# Side-chain substitutions in a minibinder against a DUF3467 protein

The target is a DUF3467 domain-containing protein from a Gemmatimonadota bacterium.

Target sequence: MKKENKADGLDEATLGGYTEVHERPPAFEGSDGFPYTVSVEIETSKDLEAPYIVYLVFPRWASTGLGITGHLQTPILYREKTREQAEIAISMLKLSDIKLLLEEGIASDHDD

Starting binder sequence: SKEIEEALERLERMGAKREAEIVKGILRSAEEAKKRGESRKIVEIIERIALQMAKSYIERLERQ

Folding the sequences together gives this model.
Amino acid sequence: MKKENKADGLDEATLGGYTEVHERPPAFEGSDGFPYTVSVEIETSKDLEAPYIVYLVFPRWASTGLGITGHLQTPILYREKTREQAEIAISMLKLSDIKLLLEEGIASDHDD
Amino acid sequence: SKEIEEALERLERMGAKREAEIVKGILRSAEEAKKRGESRKIVEIIERIALQMAKSYIERLERQ
Repeated sequence: MKKENKADGLDEATLGGYTEVHERPPAFEGSDGFPYTVSVEIETSKDLEAPYIVYLVFPRWASTGLGITGHLQTPILYREKTREQAEIAISMLKLSDIKLLLEEGIASDHDD
Repeated sequence: SKEIEEALERLERMGAKREAEIVKGILRSAEEAKKRGESRKIVEIIERIALQMAKSYIERLERQ
């Protein structure tokens, strides 16, 4: 499966921009040698001033691309007052920052 | 879910057997995660990936 796309003159630097152009989530090769995709998670919390929390989950794919063997999860990245604000915030996240978050998750998984 | 079953049936009708098998493999991963005791949230994420992939395959094949 295609896991990566090169920039080709369009502004694909953000999660929202990439998804709009390619109609699929970005994929990353982790430093552990496994391919990962990214899933945006928006949930409600008990904080009435900023009830929408946003984080990412990284499904780990088998090296063959056939199946999902595990996952990694980030801390809460954003807390927003409305769902729309949460969606805007995560859509503006740079792909380079998402890669760094993935690598932090891989490092933490090794410490377990 | 009913939506993923309909998407799989559509892939089969389109002759997209390889694509259907990939989607079924992801659904099997969701069942394995459930058996391992993963949270319902994780299982739901995997199932959502399966549906999103099935829809993406259907859309790409219809553009051909």

All structures and binding outcomes described here are computed predictions rather than measurements.

## Contacts around the target's I68

Round 1 makes three substitutions in the binder's helix 3: I to T at position 46, I to N at 49 and Y to K at 57. The variant is predicted to bind far more weakly than the template, the best design so far and here the starting sequence. In the template, I46 rests on the target's I68, I49 lies against the target's P59, W61 and I68, and Y57 makes no lasting contact. The variant has no reliable pose, plausibly because polar side chains suit this hydrophobic patch poorly.

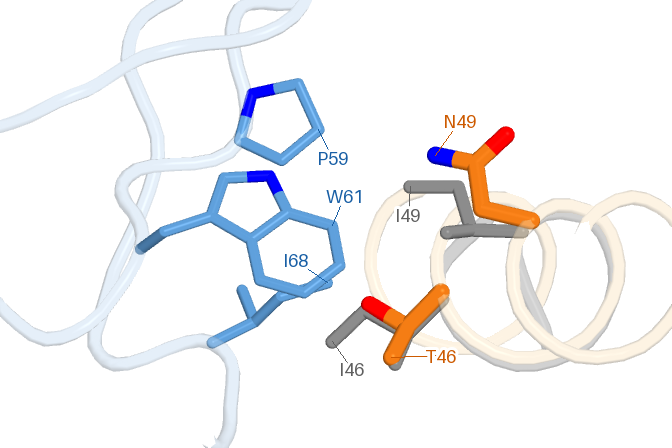
I to N at 49 and I to T at 46, overlaid on the template's pose near target P59, W61 and I68, with old side chains gray, new ones orange and target residues blue. In every panel, a dashed line is a polar contact in that particular model; the text follows the consensus of the predictions, so the two can differ.

Round 2 combines S to K at position 29, E to Q at 38 and R to S at 48. In short, much worse binding is expected. The template's S29, on helix 2, sits against the target's I68 and hydrogen-bonds to its backbone, while its loop residue E38 only grazes the target's H71. R48, on helix 3, hydrogen-bonds to the target's S39 and forms a salt bridge with the target's E41. With both polar anchors replaced, the binder cannot be placed confidently.

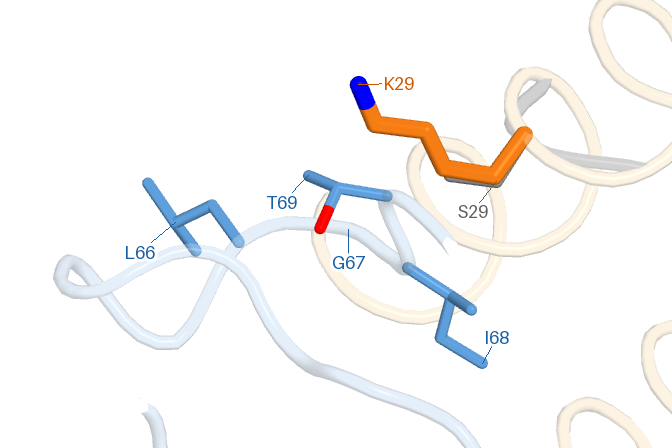
S to K at 29, overlaid on the template's pose beside target L66, G67, I68 and T69.

## Helix 3 and the target's strands

In round 3, with R to A at position 48, predicted affinity falls sharply. Alanine can neither reach the target's S39 nor pair with its E41, and no dependable pose remains. Losing this arginine is thus sufficient by itself to undo the modelled complex.

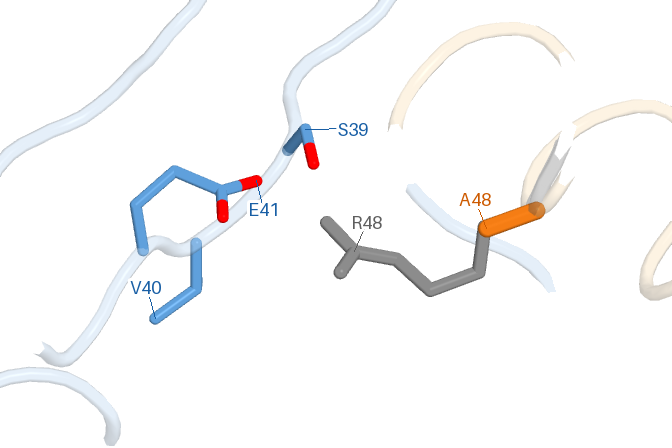
R to A at 48, overlaid on the template's pose near target S39, V40 and E41.

Round 4 introduces S to N at position 29, E to M at 38 and I to G at 45. The computed change in binding is a large decrease. The template's I45 lies across the target's E41 and V57. Glycine removes that side chain and tends to destabilize helices, while asparagine may fit poorly against the target's I68. The pose becomes uncertain, and the causes cannot be separated.

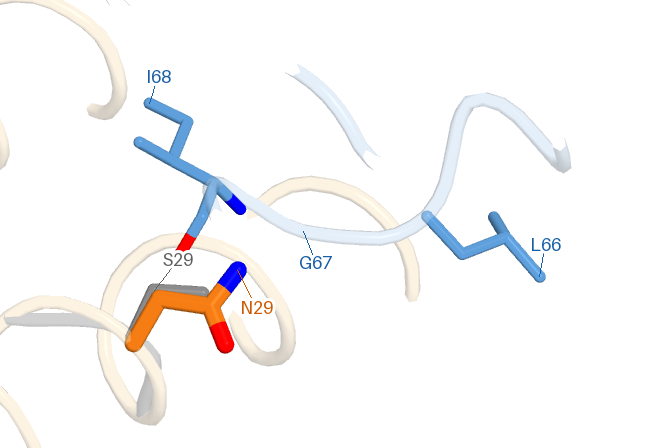
S to N at 29, overlaid on the template's pose beside target L66, G67 and I68.

Round 5, with R to K at position 36, I to T at 42 and R to K at 48, likely gives a far poorer binder than the template. The binder's R36 only brushes the target's T69, whereas its I42 rests on the target's H71. Lysine keeps the charge at 48 but lacks arginine's broad hydrogen-bonding group. That difference, or the smaller side chain at 42, may explain why no trustworthy pose emerges.

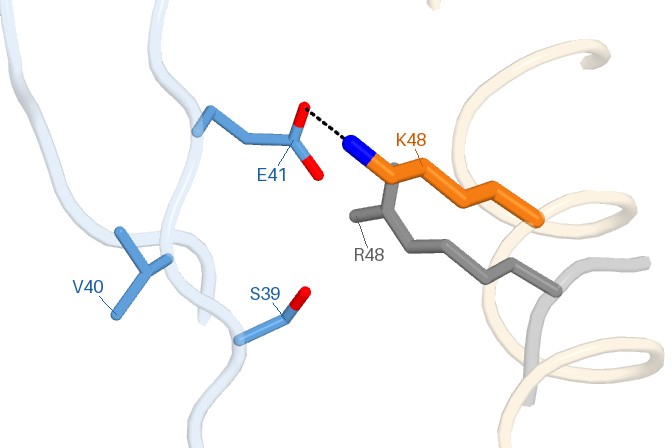
R to K at 48, with target S39, V40 and E41.

Round 6 brings together I to W at position 26, I to S at 42 and I to N at 45. This variant is expected to bind much more weakly. The template's I26, on helix 2, meets the target's W61, where a second tryptophan may be too bulky. The other substitutions put polar groups where isoleucines cover the target's H71 and V57. No clear binding arrangement is found.

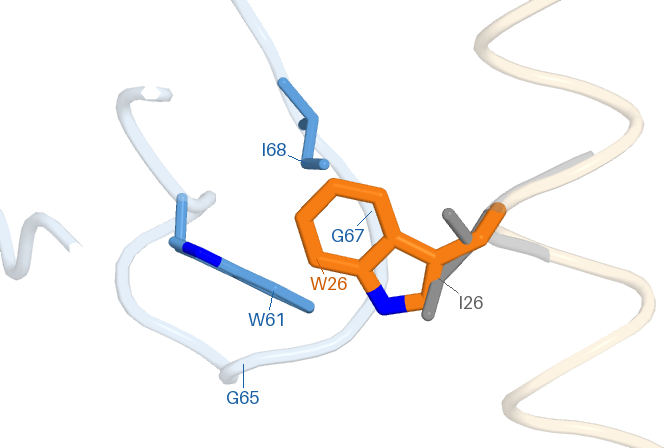
I to W at 26, overlaid on the template's pose near target W61, G65, G67 and I68.

For round 7, I to A at position 45, the prediction is much worse binding. Again the binder has no well-defined placement. Alanine is nonpolar and favors helices, so the likely deficit is size: a methyl group cannot cover the target's strand surface around E41 and V57.

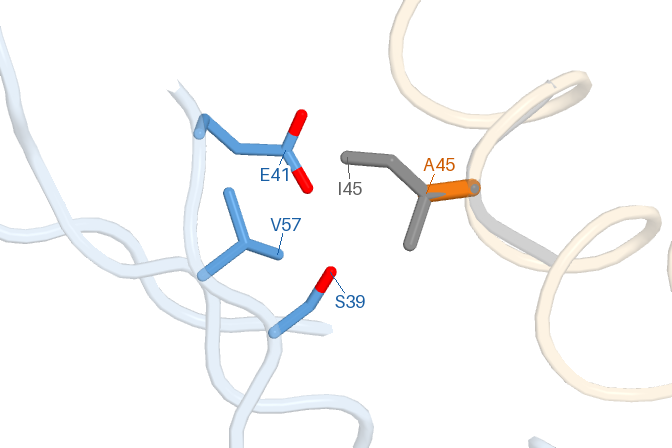
I to A at 45, overlaid on the template's pose near target S39, E41 and V57.

In round 8, with K to Y at position 41, modelled affinity drops steeply. The binder's K41, on helix 3, lies along the target's E41 and forms salt bridges with both that residue and the target's E43. Tyrosine leaves these carboxylates without their positive partner, which probably accounts for the loss of a credible pose.

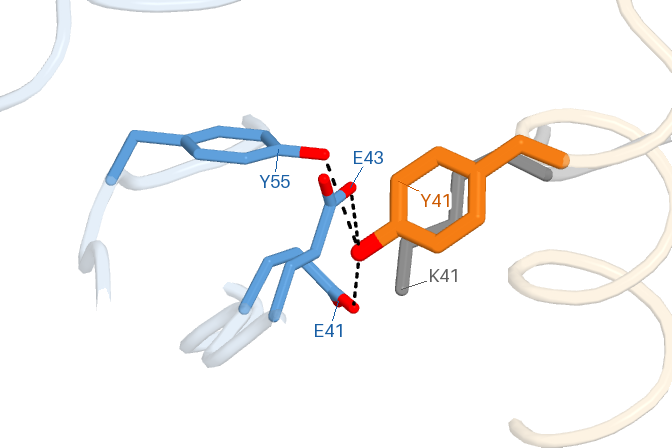
K to Y at 41, with target E41, E43 and Y55.

Round 9 tests I to V at position 45, and essentially no change in binding is predicted. Valine still touches the target's E41 but no longer reaches its V57, which the binder's I42 now contacts. Set beside alanine, this suggests that a branched hydrophobic side chain suffices even when slightly shortened. The template keeps isoleucine.

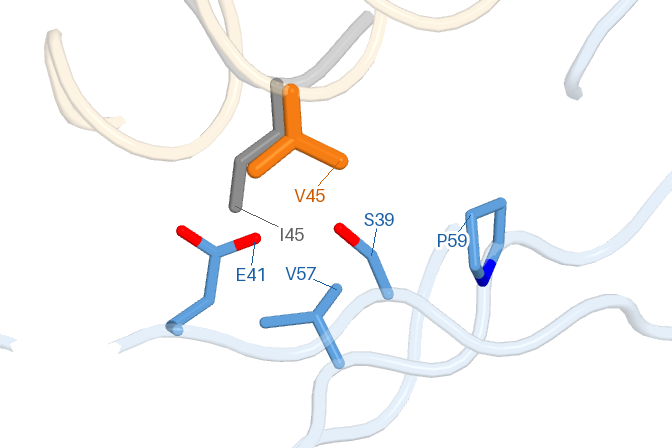
I to V at 45, with target S39, E41, V57 and P59.

Round 10, I to Y at position 42, likely yields a poorer binder than the template. Tyrosine maintains the contact with the target's H71 and adds a hydrogen bond to the backbone of the target's G70. These contacts do not explain the decline, but they show that an extra hydrogen bond need not improve a design.

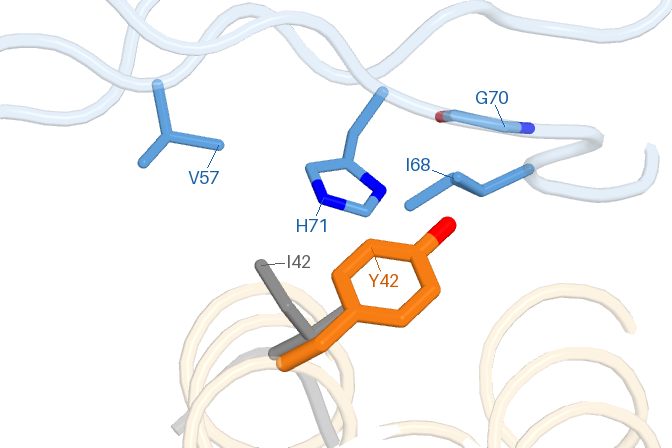
I to Y at 42, with target V57, I68, G70 and H71.

Round 11 combines K to G at position 41, R to S at 48 and E to R at 59. The variant is predicted to show far weaker binding. Neither G41 nor S48 of the binder holds a lasting contact, so their predecessors' links to the target's S39, E41 and E43 disappear. Position 59, previously uninvolved, gains a salt bridge to the target's E23, which evidently does not compensate.

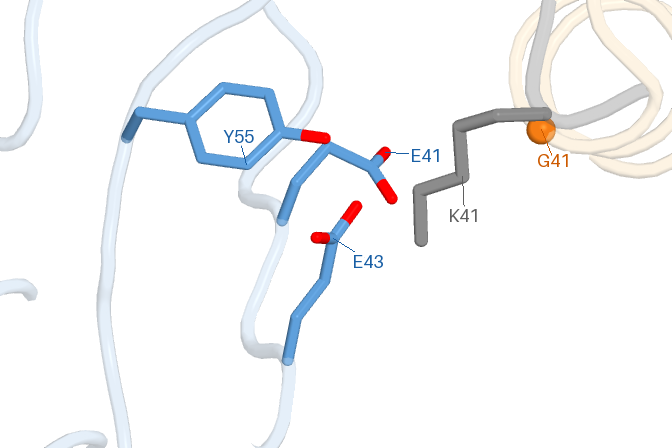
K to G at 41, with target E41, E43 and Y55.

## The target's T64 to I68 loop and the adjoining strands

Round 12 makes E to Y at position 19, S to K at 29 and E to L at 38. In brief, much worse binding is expected, and the pose is unresolved. The template's E19 has no persistent contact and its E38 only a marginal one. Suspicion therefore falls on position 29, where a long lysine is unlikely to reproduce serine's close hydrogen bond to the target's I68 backbone.

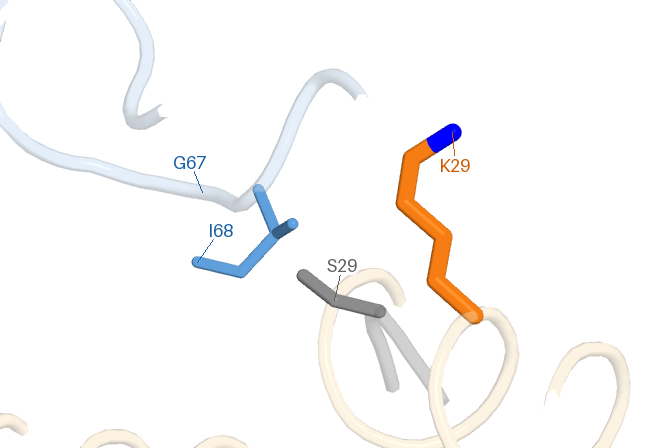
S to K at 29, with target G67 and I68.

In round 13, with I to E at position 22, predicted affinity rises. The original isoleucine, on helix 2, rests on the target's L66, which the glutamate only skims. Meanwhile the binder's I26 gains contacts with the target's G67 and I68. Helix 2 may settle more favorably against the loop, although the glutamate's own contacts do not explain the gain. This variant becomes the template.

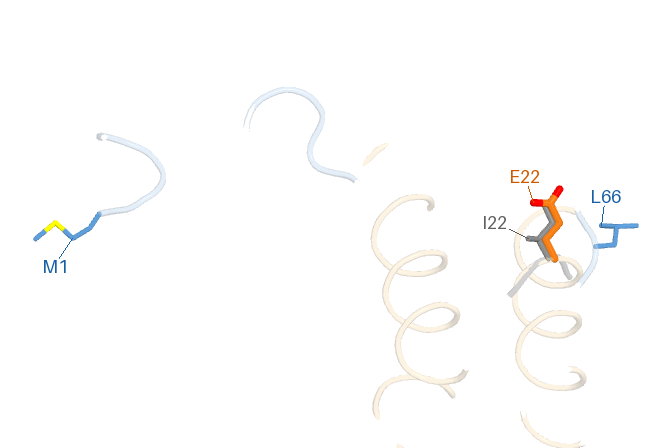
I to E at 22, with target M1 and L66.

Round 14 introduces R to A at position 36, E to N at 38 and I to L at 46. The calculated effect is a large decrease in binding. Position 36 loses its faint contact with the target's T69, position 38 grazes the target's I68 instead of H71, and L46 reaches the target's W61 as well as I68.

The pose also shifts. The binder's K41 gains a hydrogen bond to the target's Y55, and its I42 meets the target's P59. However, the binder's I26 leaves the target's G67 and I68, and its S29 loses the backbone hydrogen bond. This loosened hold on the loop plausibly outweighs the gains.

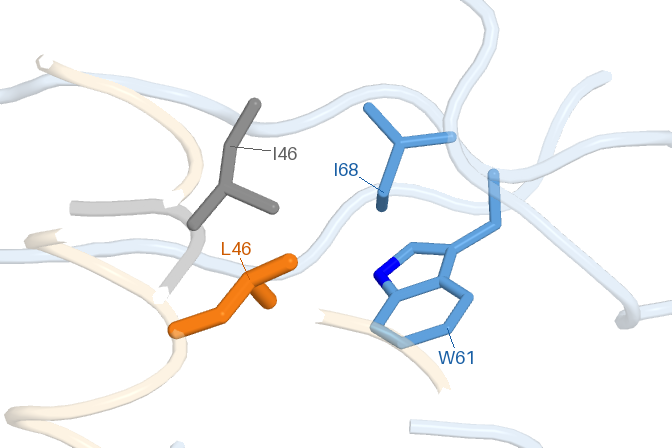
I to L at 46, with target W61 and I68.

Round 15, I to V at position 26, likely gives a binder on par with the template. Valine retains the target's W61 while giving up G67 and I68, suggesting that those additional contacts are dispensable. Elsewhere, the binder's R63 pairs with the target's E23, its R60 approaches the like-charged target R24, and its K41 loses nonpolar contact with the target's E43. The template is unchanged.

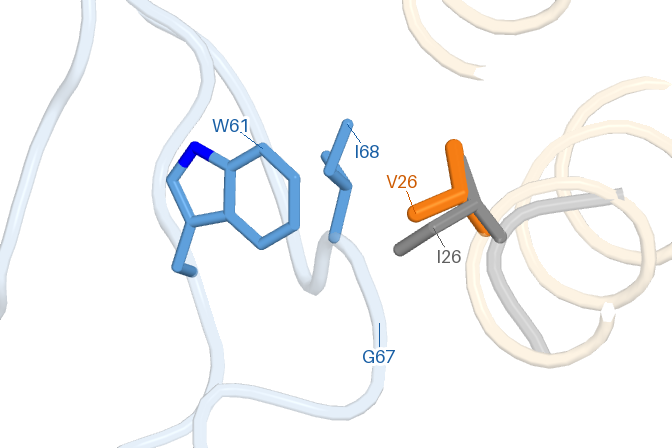
I to V at 26, with target W61, G67 and I68.

Round 16 combines K to R at position 24, I to V at 26 and I to Y at 46. The variant is predicted to bind more strongly than the template. Position 24 has no stable contact before or after, and V26 again keeps only the target's W61. The binder's Y46 preserves the contact with the target's I68 and adds a hydrogen bond to the target's G70 backbone. On helix 2, R18 now hydrogen-bonds to the target's T64 backbone, and both R18 and E21 lie against the target's L66.

Since valine alone is neutral, tyrosine is a plausible contributor, but its effect is not isolated. All three substitutions enter the template.

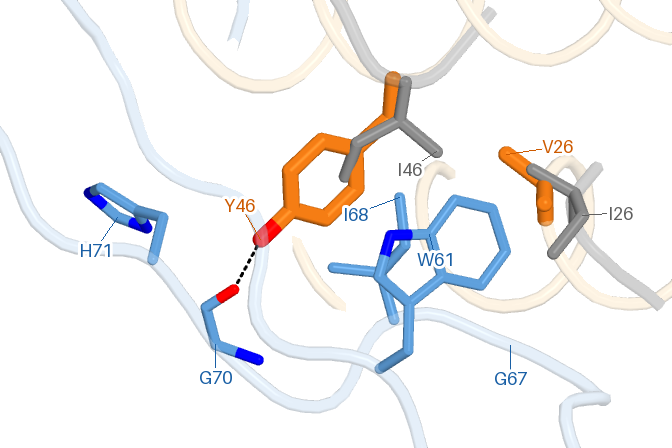
I to V at 26 and I to Y at 46, with target W61, G67, I68, G70 and H71.

For round 17, G to A at position 25, I to D at 45 and Y to H at 46, far worse binding is expected. The template's G25, on helix 2, only just reaches the target's G67. Aspartate at 45 replaces a hydrophobic contact with a negative charge beside the target's E41, and the shorter histidine may miss the target's G70. No convincing pose survives, and charge repulsion is a reasonable suspect.

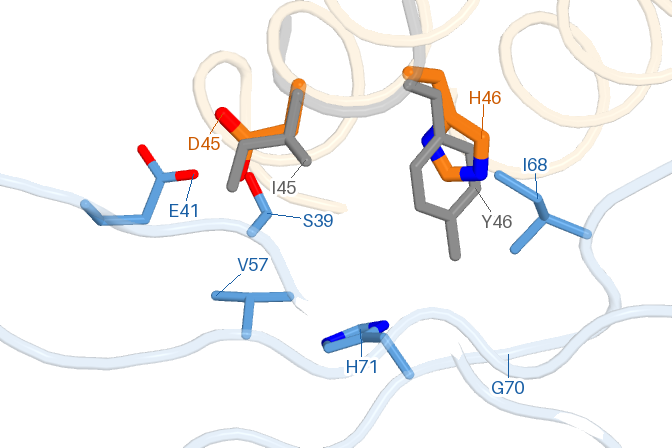
I to D at 45 and Y to H at 46, overlaid on the template's pose near target S39, E41, V57, I68, G70 and H71.

In round 18, with M to L at position 14, A to L at 20 and G to A at 25, computed affinity rises. Position 14, on helix 1, and position 20, on helix 2, make no sustained target contact in either form, so any effect is presumably through the binder's fold. A25 now rests on the target's L66 and may also stiffen helix 2. The contributions cannot be separated, and all three substitutions are retained.

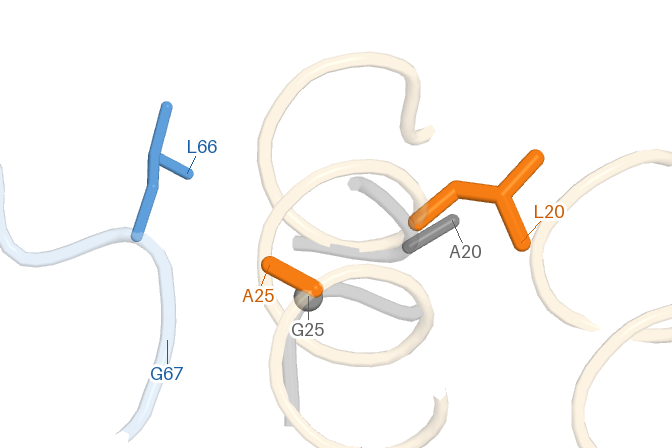
G to A at 25 and A to L at 20, with target L66 and G67.

## The interface as a whole

The best design is that of round 18, which carries forward the substitutions of rounds 13 and 16. It has a confidently modelled interface and is predicted to bind far better than the starting design.

Final binder sequence: SKEIEEALERLERLGAKRELEEVRAVLRSAEEAKKRGESRKIVEIYERIALQMAKSYIERLERQ

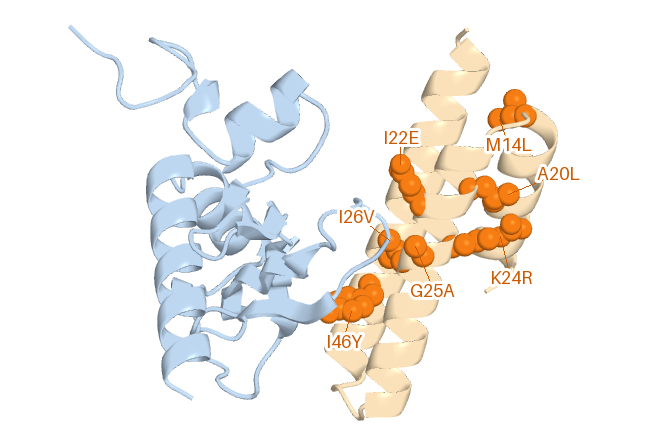
The whole final complex, with the target pale blue, the binder pale orange and side chains that differ from the start as orange spheres.

Along the target's strands, the predictions favor positive side chains facing E41 and E43: lysine at binder position 41 and arginine at 48, which also reaches the target's S39. Position 45 calls for isoleucine or valine, and position 42 fares better with isoleucine than tyrosine against the target's H71. The binder's V26, I49 and M53 give the target's W61 a hydrophobic partner surface, although M53 is never varied.

At the target's loop, the favored design keeps serine at 29 for the I68 backbone and tyrosine at 46 for I68 and G70. The binder's R18, E21, E22 and A25 surround the target's L66. Of the retained substitutions, only glutamate at 22 has a predicted benefit that is isolated from other changes.

The predictions argue most directly against removing the charge at 41 or 48 and shrinking 45 to alanine. More tentatively, since the evidence comes from combined substitutions, they disfavor polar or acidic residues at 45, polar residues at 49, larger residues at 29 and tryptophan at 26.